# Designing a nanobody against AmpD

The target is AmpD, a 1,6-anhydro-N-acetylmuramyl-L-alanine amidase from Pseudomonadota that helps recycle cell-wall fragments.

Target sequence: MPIDQGWLEGARRLVSPNQDVRPEGEISLLVLHSISLPPGQFSGDAIERLFTNRLDAEAHPYFAAISGLRVSAHLLIRRDGGCVQFVPFTARAWHAGRSWWRDGQRWRRALNDFSVGIELEGMR

The site spans a helical patch around Pro61, Tyr62, Ala65 and Ile66, neighbouring loops, and strands carrying His33 and Glu119. The binder is a 118-residue nanobody, numbered sequentially like the target.

Starting design: EVQLVESGGGLVQPGGSLRLSCTASGMKNPGYALGWYRQAPGNQRELAATISSNGVKIYADSVKGRFTISRDKNTVYLQMNSLKPEDTAVYYCHLLELENIYTPTEYWGQGTQVTVSS

Here is the predicted structure of the unmutated complex.
């Protein structure tokens, strides 16, 4: 799929406020996450609500536990193959928190700064 | 390592009150829910009440208006008023802890017996 100004043209765009400027502009890592909300459920819009700060914290103990988090990813790929983009690839999404990565012989911190976060709807 | 220290429970007459407490130590992450599940003989374990790290409270319909959950730092309290015989169960402290939104970790207390009987 072609990319236009950091957006996949074939993905449904649902802009997340949980983004900011990449400090170096570097995009050199792809991070894949498995996600289901609540854990084990693969329908509904809870993931989209979470990444746009609209999660109903009172609907489930798991939602209550994460309700204070400001998180996002660039893409969500649903089990049916549907694709939602929350953050343009040129911007920093908030998907890895404090994190470390070894790039050859050096350790790198703050994976959000230089990575693309893709959520795959599924367990583990 | 995470430890849950429970106290409270006991025998009370219908209409009476009890207060449970649970202190969680060794938590590594700021996102959590801490509360109580209960299990009566022959039944499945069910949520009674829980409170999240940012103060969101969830109650089972069967206890709303009678039970109140509150938190002071790492300790949660369950004030149980207007107790009924159907509240008789083992009450387990339950911690749901999150490093991130992907892999929650659950911890369970040893359980405390609450018996509502004349």
């Amino acid at each position: 799929m072609p990319i236009d100004q950091g957006w996949l043209e074939g993905a449904r765009r649902l802009v997340s406020p949980n983004q900011d400027v990449r400090p170096e502009g570097e995009i050199s890592l792809l991070v894949l996450h498995s996600i289901s909300l609540p854990p084990g459920q693969f329908s509904g819009d809870a993931i989209e609500r979470l990444f746009t700060n609209r999660l109903d914290a009172e609907a489930h103990p798991y939602f209550a536990a994460i309700s204070g988090l400001r998180v996002s990813a660039h893409l969500l790929i649903r089990r049916d193959g549907g694709c939602v983009q929350f953050v343009p690839f040129t911007a920093r999404a908030w998907h890895a928190g404090r994190s470390w990565w070894r790039d050859g012989q050096r350790w790198r911190r703050a994976l959000n700064d230089f990575s693309v976060g893709i959520e795959l709807e599924g367990m583990r | 390592e995470v430890q849950l220290v429970e106290s409270g429970g006991g025998l009370v007459q219908p209409g009476g009150s009890l207060r449970l407490s649970c202190t969680a130590s060794g938590m590594k992450n700021p996102g959590y829910a801490l509360g109580w599940y209960r299990q009566a003989p022959g039944n499945q374990r069910e949520l009674a009440a829980t409170i999240s790290s940012n103060g969101v409270k969830i109650y089972a319909d069967s206890v709303k208006g009678r039970f109140t959950i509150s938190r002071d730092k790492n300790t949660v309290y369950l004030q149980m008023n207007s107790l009924k015989p159907e509240d008789t169960a083992v009450y387990y402290c339950h911690l749901l802890e999150l490093e991130n939104i992907y892999t929650p970790t659950e911890y369970w207390g040893q359980g405390t017996q609450v018996t509502v009987s004349s």

All structures and binding outcomes here are computed; none is measured.

## Design 1

Are G31Y and Y32W, in CDR1, predicted to strengthen or weaken binding?

Result: They are predicted to strengthen it. Gly31 only grazes target Ala65, whereas Tyr31 lies against target Leu69; position 32 stays marginal. Covering that leucine may help, although binder Ala33 and Ile101 lose some packing. Both mutations are kept.

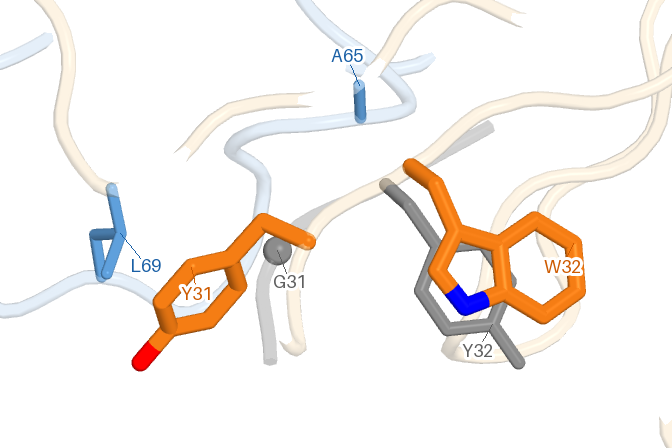
G31Y and Y32W near target Ala65 and Leu69, with old side chains gray, new ones orange and target residues blue. Only one of the repeated predictions is pictured each time, with dashes for its possible hydrogen bonds; the text counts only contacts that most of the models share.

## Design 2

With A33F in CDR1 and L96F and Y102R in CDR3, does the binder become less sticky?

Result: Yes, much less in the prediction, and no reliable complex emerges. Previously, binder Leu96 touches target Tyr62, and Tyr102 hydrogen-bonds to target Glu119. The phenylalanines may crowd the helical patch, but no mutation is tested alone.

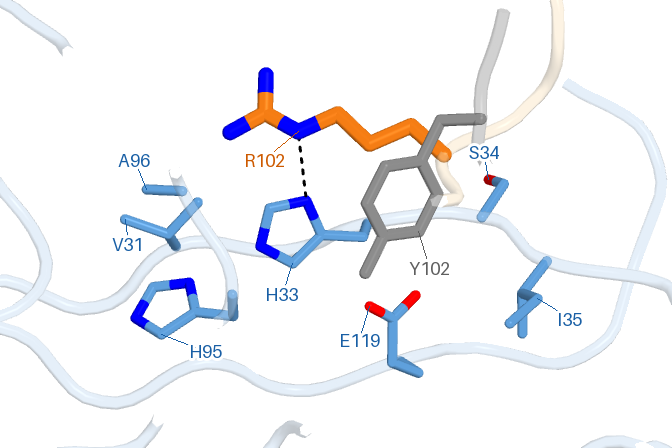
Y102R near target His33, Ile35 and Glu119.

## Design 3

If the best design so far acquires Y31R in CDR1 and S52Y in CDR2, which way does binding move?

Result: Sharply downward, by prediction, with placement uncertain. The mutations remove the ring against target Leu69 and the serine that hydrogen-bonds to target Ala64's backbone. Tyrosine may be too large for that close approach.

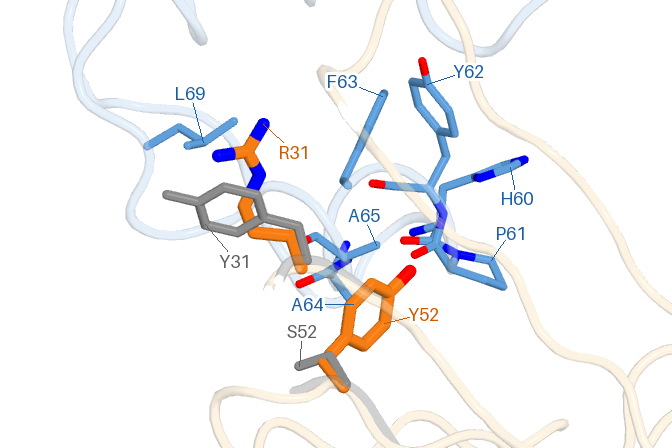
S52Y and Y31R near target Ala64 and Leu69, with the variant overlaid on the earlier pose.

## Design 4

How do S53G in CDR2 and Y102K in CDR3 affect complex formation?

Result: It is predicted to stay about the same. Binder Ser53 has little contact to lose. Lys102 trades tyrosine's hydrogen bond and packing for a salt bridge to target Glu119 and contact with target Ser34, apparently an even exchange. Neither mutation is kept.

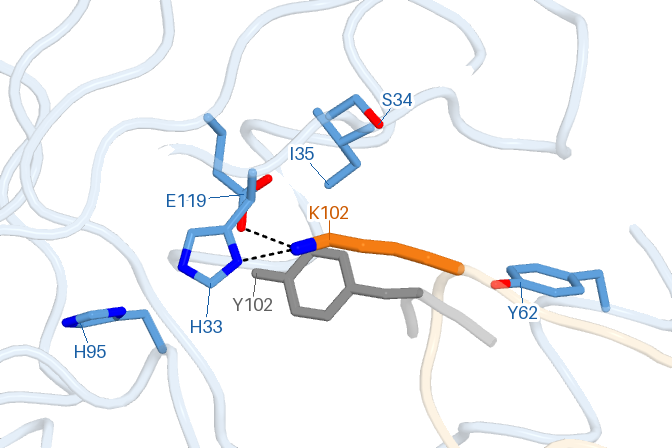
Y102K near target His33, Ser34 and Glu119.

## Design 5

True or false: S52T in CDR2, with L96D and I101L in CDR3, would cost binding.

Result: True; the predicted loss is large, leaving no dependable pose. Asp96 puts a charge where leucine meets target Tyr62, a plausible penalty. Leu101 also reshapes the side chain that fits target Leu50, Phe51 and Ile66, so blame is unclear.

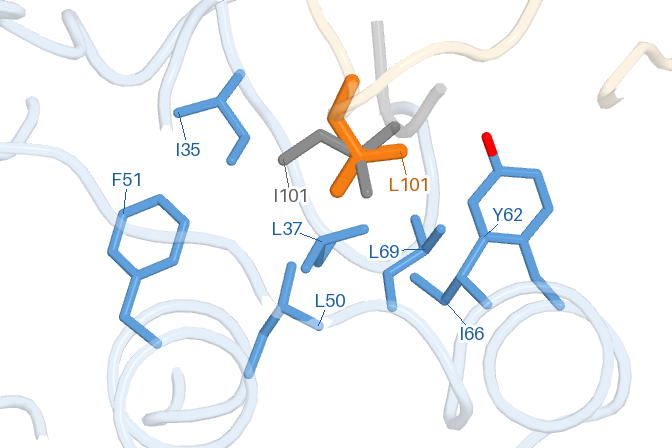
I101L near target Leu50, Phe51 and Ile66.

## Design 6

Are W32V and A33Y in CDR1, with L98V in CDR3, predicted to strengthen or weaken binding?

Result: They are predicted to weaken it greatly, and the binder cannot be confidently placed. All three original residues border target Ala65. Position 33 again receives a ring, suggesting crowding without proving it.

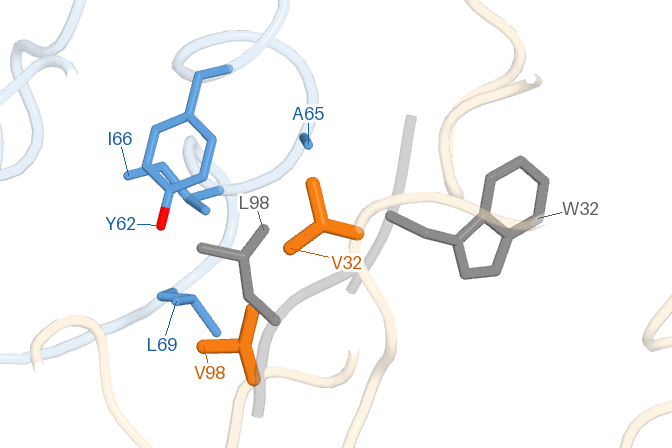
L98V and W32V near target Tyr62, Ala65 and Ile66.

## Design 7

With S52T and N54G in CDR2 and E99M in CDR3, does the binder become less sticky?

Result: Yes, far less in the model, which finds no convincing arrangement. Binder Glu99 has no steady contact, but glycine removes the Asn54 side chain that hydrogen-bonds to target Ser67. Threonine's extra methyl may also disturb the fit at target Ala64.

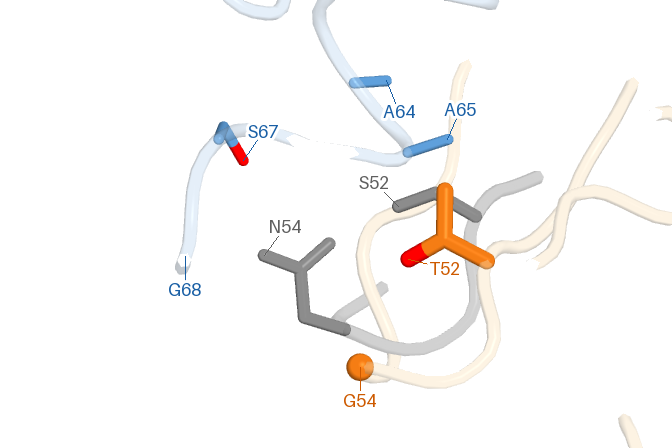
S52T and N54G near target Ala64 and Ser67.

## Design 8

If the best design so far acquires L98V and P104H in CDR3, which way does binding move?

Result: Upward, the prediction says. Val98 keeps target Tyr62 and Ile66 but releases Ala65. His104 retains proline's contact with target Tyr62 and also reaches Pro39, while binder Asn100 gains a backbone hydrogen bond to that tyrosine. The wider coverage may explain the gain. Both mutations are kept, and L98V alone seems unlikely to explain design 6.

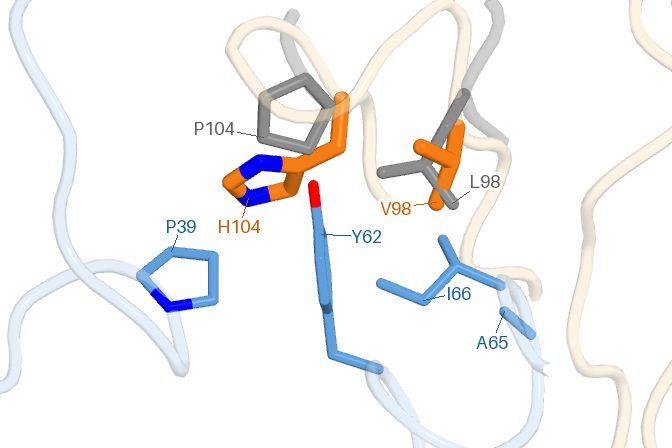
L98V and P104H near target Pro39, Tyr62 and Ile66.

## Design 9

How do S53G and N54R in CDR2, with Y102H in CDR3, affect complex formation?

Result: It is predicted to be favoured. Arg54 keeps a hydrogen bond to target Ser67's backbone and adds packing on Ser67 and Gly68. His102 still hydrogen-bonds to target Glu119, though it leaves Ile35. Gly53 makes no steady contact, but CDR1 gains some, including a backbone hydrogen bond between Trp32 and target Ala65. All three mutations are kept, their individual contributions unresolved.

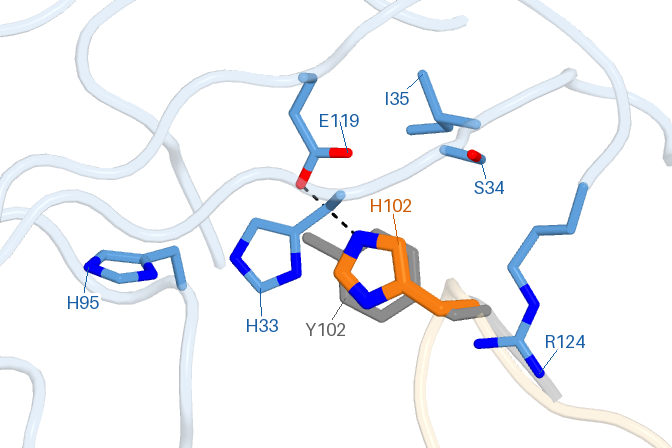
Y102H near target His33, Ile35 and Glu119.

## Design 10

True or false: W32M in CDR1 and V98Q in CDR3 would cost binding.

Result: True; predicted binding falls steeply, with no trustworthy pose. Glutamine brings a polar amide to where valine meets target Tyr62 and Ile66, probably a poor match. Methionine could still make Trp32's backbone bond, but might support the loop differently.

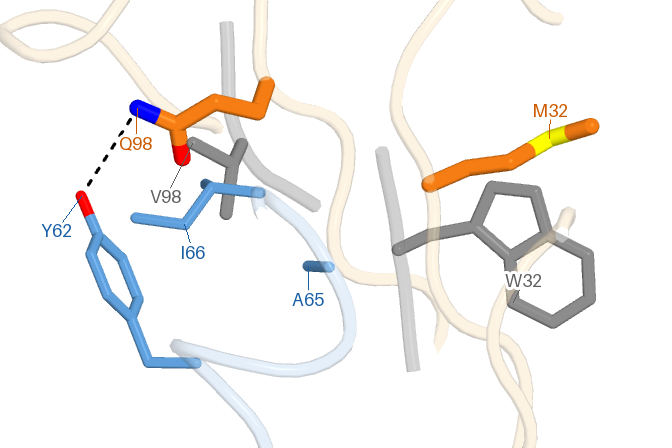
V98Q and W32M near target Tyr62, Ala65 and Ile66.

## Design 11

Are A33L in CDR1 and I58D in CDR2 predicted to strengthen or weaken binding?

Result: They are predicted to weaken it greatly. Asp58 keeps target Pro61 but loses isoleucine's packing on His60 and Glu58, whose like charge may repel it. Leu33 touches more target than alanine, yet binder Trp32 and Ser52 lose their hydrogen bonds, suggesting a displaced fit.

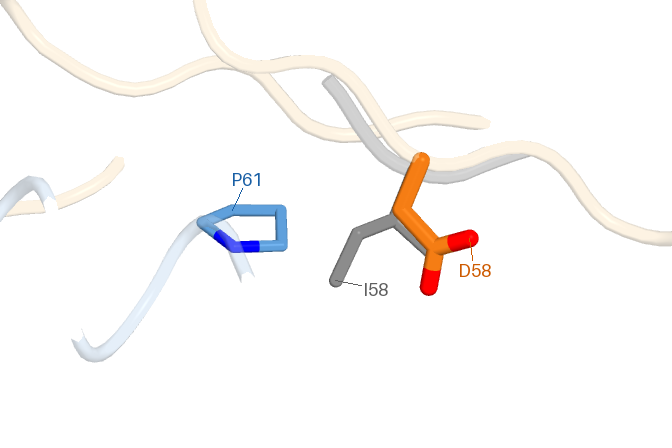
I58D beside target Pro61, with the old binder overlaid on the new pose.

## Design 12

With V56I, K57P and I58V in CDR2, does the binder become less sticky?

Result: No, it is predicted to be about equally sticky. Ile56 still covers target Ala57, Glu58 and Ala64, Val58 retains isoleucine's partners, and position 57 stays peripheral. Similar branched side chains seem interchangeable here. The best design so far stands.

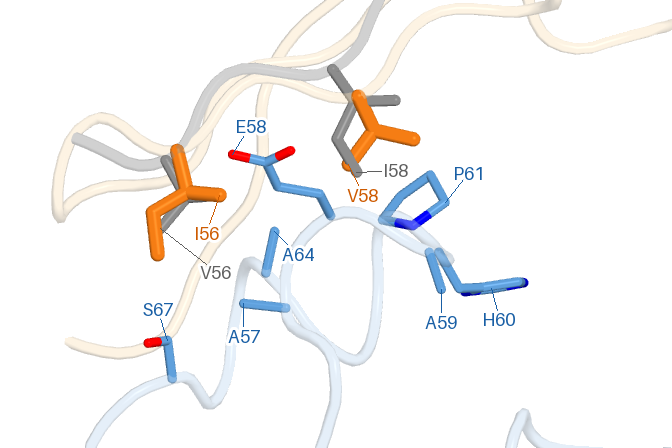
I58V and V56I near target Glu58, Pro61 and Ala64.

## Design 13

If the best design so far acquires V56I in CDR2 and V98M and I101W in CDR3, which way does binding move?

Result: Downward, by prediction. Ile56 and Met98 keep their predecessors' partners. Trp101 additionally reaches target Leu69 and His95 and hydrogen-bonds to Glu119, while CDR1 loses contacts. Extra bulk may strain the fit, but the contacts do not clearly explain the decline.

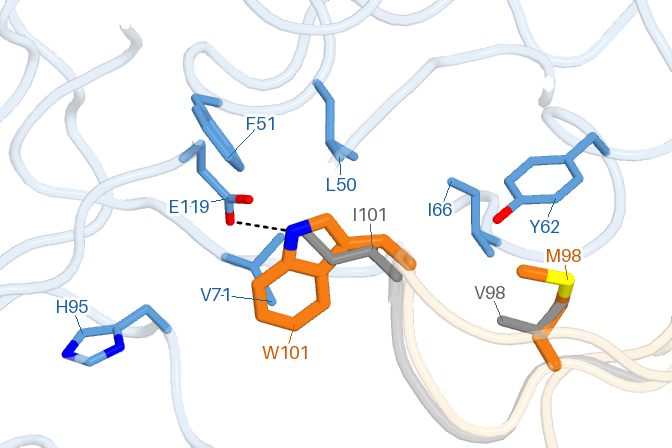
I101W and V98M near target Phe51, Tyr62, His95 and Glu119.

## Design 14

How do T50F and I58M in CDR2, with V98Y in CDR3, affect complex formation?

Result: It is predicted to be strongly disfavoured. Phe50 extends from target Pro61 to Ala64, and Tyr98 adds target Ala65. However, Met58 loses target Glu58, and CDR1 contacts disappear. The rings may hold the binder away from the helical patch.

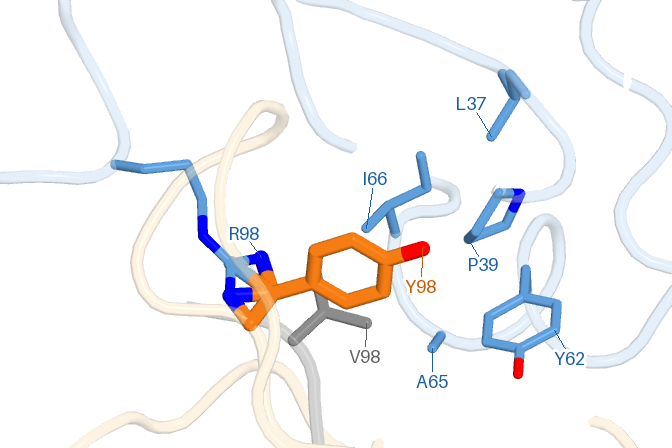
V98Y near target Tyr62, Ala65 and Ile66.

## Design 15

True or false: N29Y in CDR1, with V56I and I58V in CDR2, would cost binding.

Result: False; predicted binding is about unchanged. Binder position 29 makes no steady contact either way, and the CDR2 swaps preserve their partners. As in design 12, Trp32's backbone bond disappears, so it seems dispensable. These mutations are not kept.

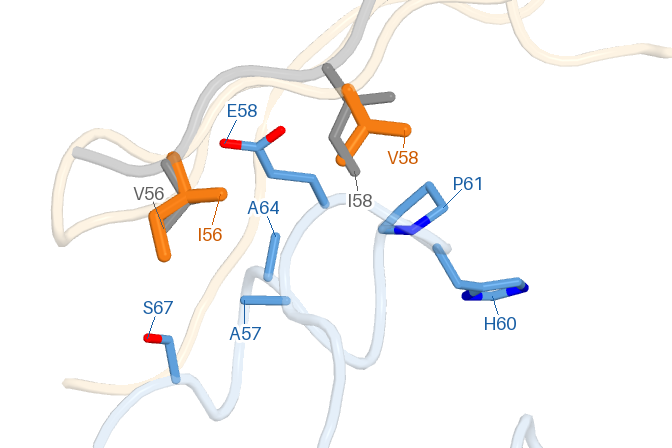
I58V and V56I near target Ala57, His60 and Pro61.

## What the predictions favour

Design 9 is the overall best, carrying G31Y, Y32W, S53G, N54R, L98V, Y102H and P104H. Its interface is confidently modelled, and it is predicted to bind far better than the start.

Final design: EVQLVESGGGLVQPGGSLRLSCTASGMKNPYWALGWYRQAPGNQRELAATISGRGVKIYADSVKGRFTISRDKNTVYLQMNSLKPEDTAVYYCHLLEVENIHTHTEYWGQGTQVTVSS

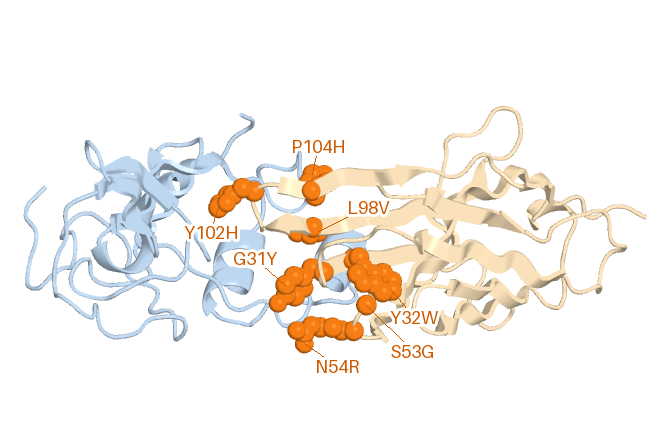
The final complex, with the target pale blue, the binder pale orange and changed side chains as orange spheres.

The predictions favour compact nonpolar side chains around target Pro61, Tyr62 and Ile66: binder Leu96, Val98, and valine or isoleucine at 56 and 58. Binder Ile101 suits target Leu50, Phe51 and Val71. At the edges, larger binder residues fit: Tyr31 against target Leu69, Arg54 along Ser67 and Gly68, and His104 against Pro39.

The favoured polar contacts are binder Ser52 to target Ala64's backbone and a hydrogen-bond donor at 102 for target Glu119. Histidine, tyrosine and lysine all engage that glutamate, though arginine appears only in a much poorer design.

The predictions caution against enlarging binder positions 33, 50, 52 and 101, placing acids at 58 or 96, and putting bulky or polar residues at 98. These warnings come from combined mutations, so each remains an inference.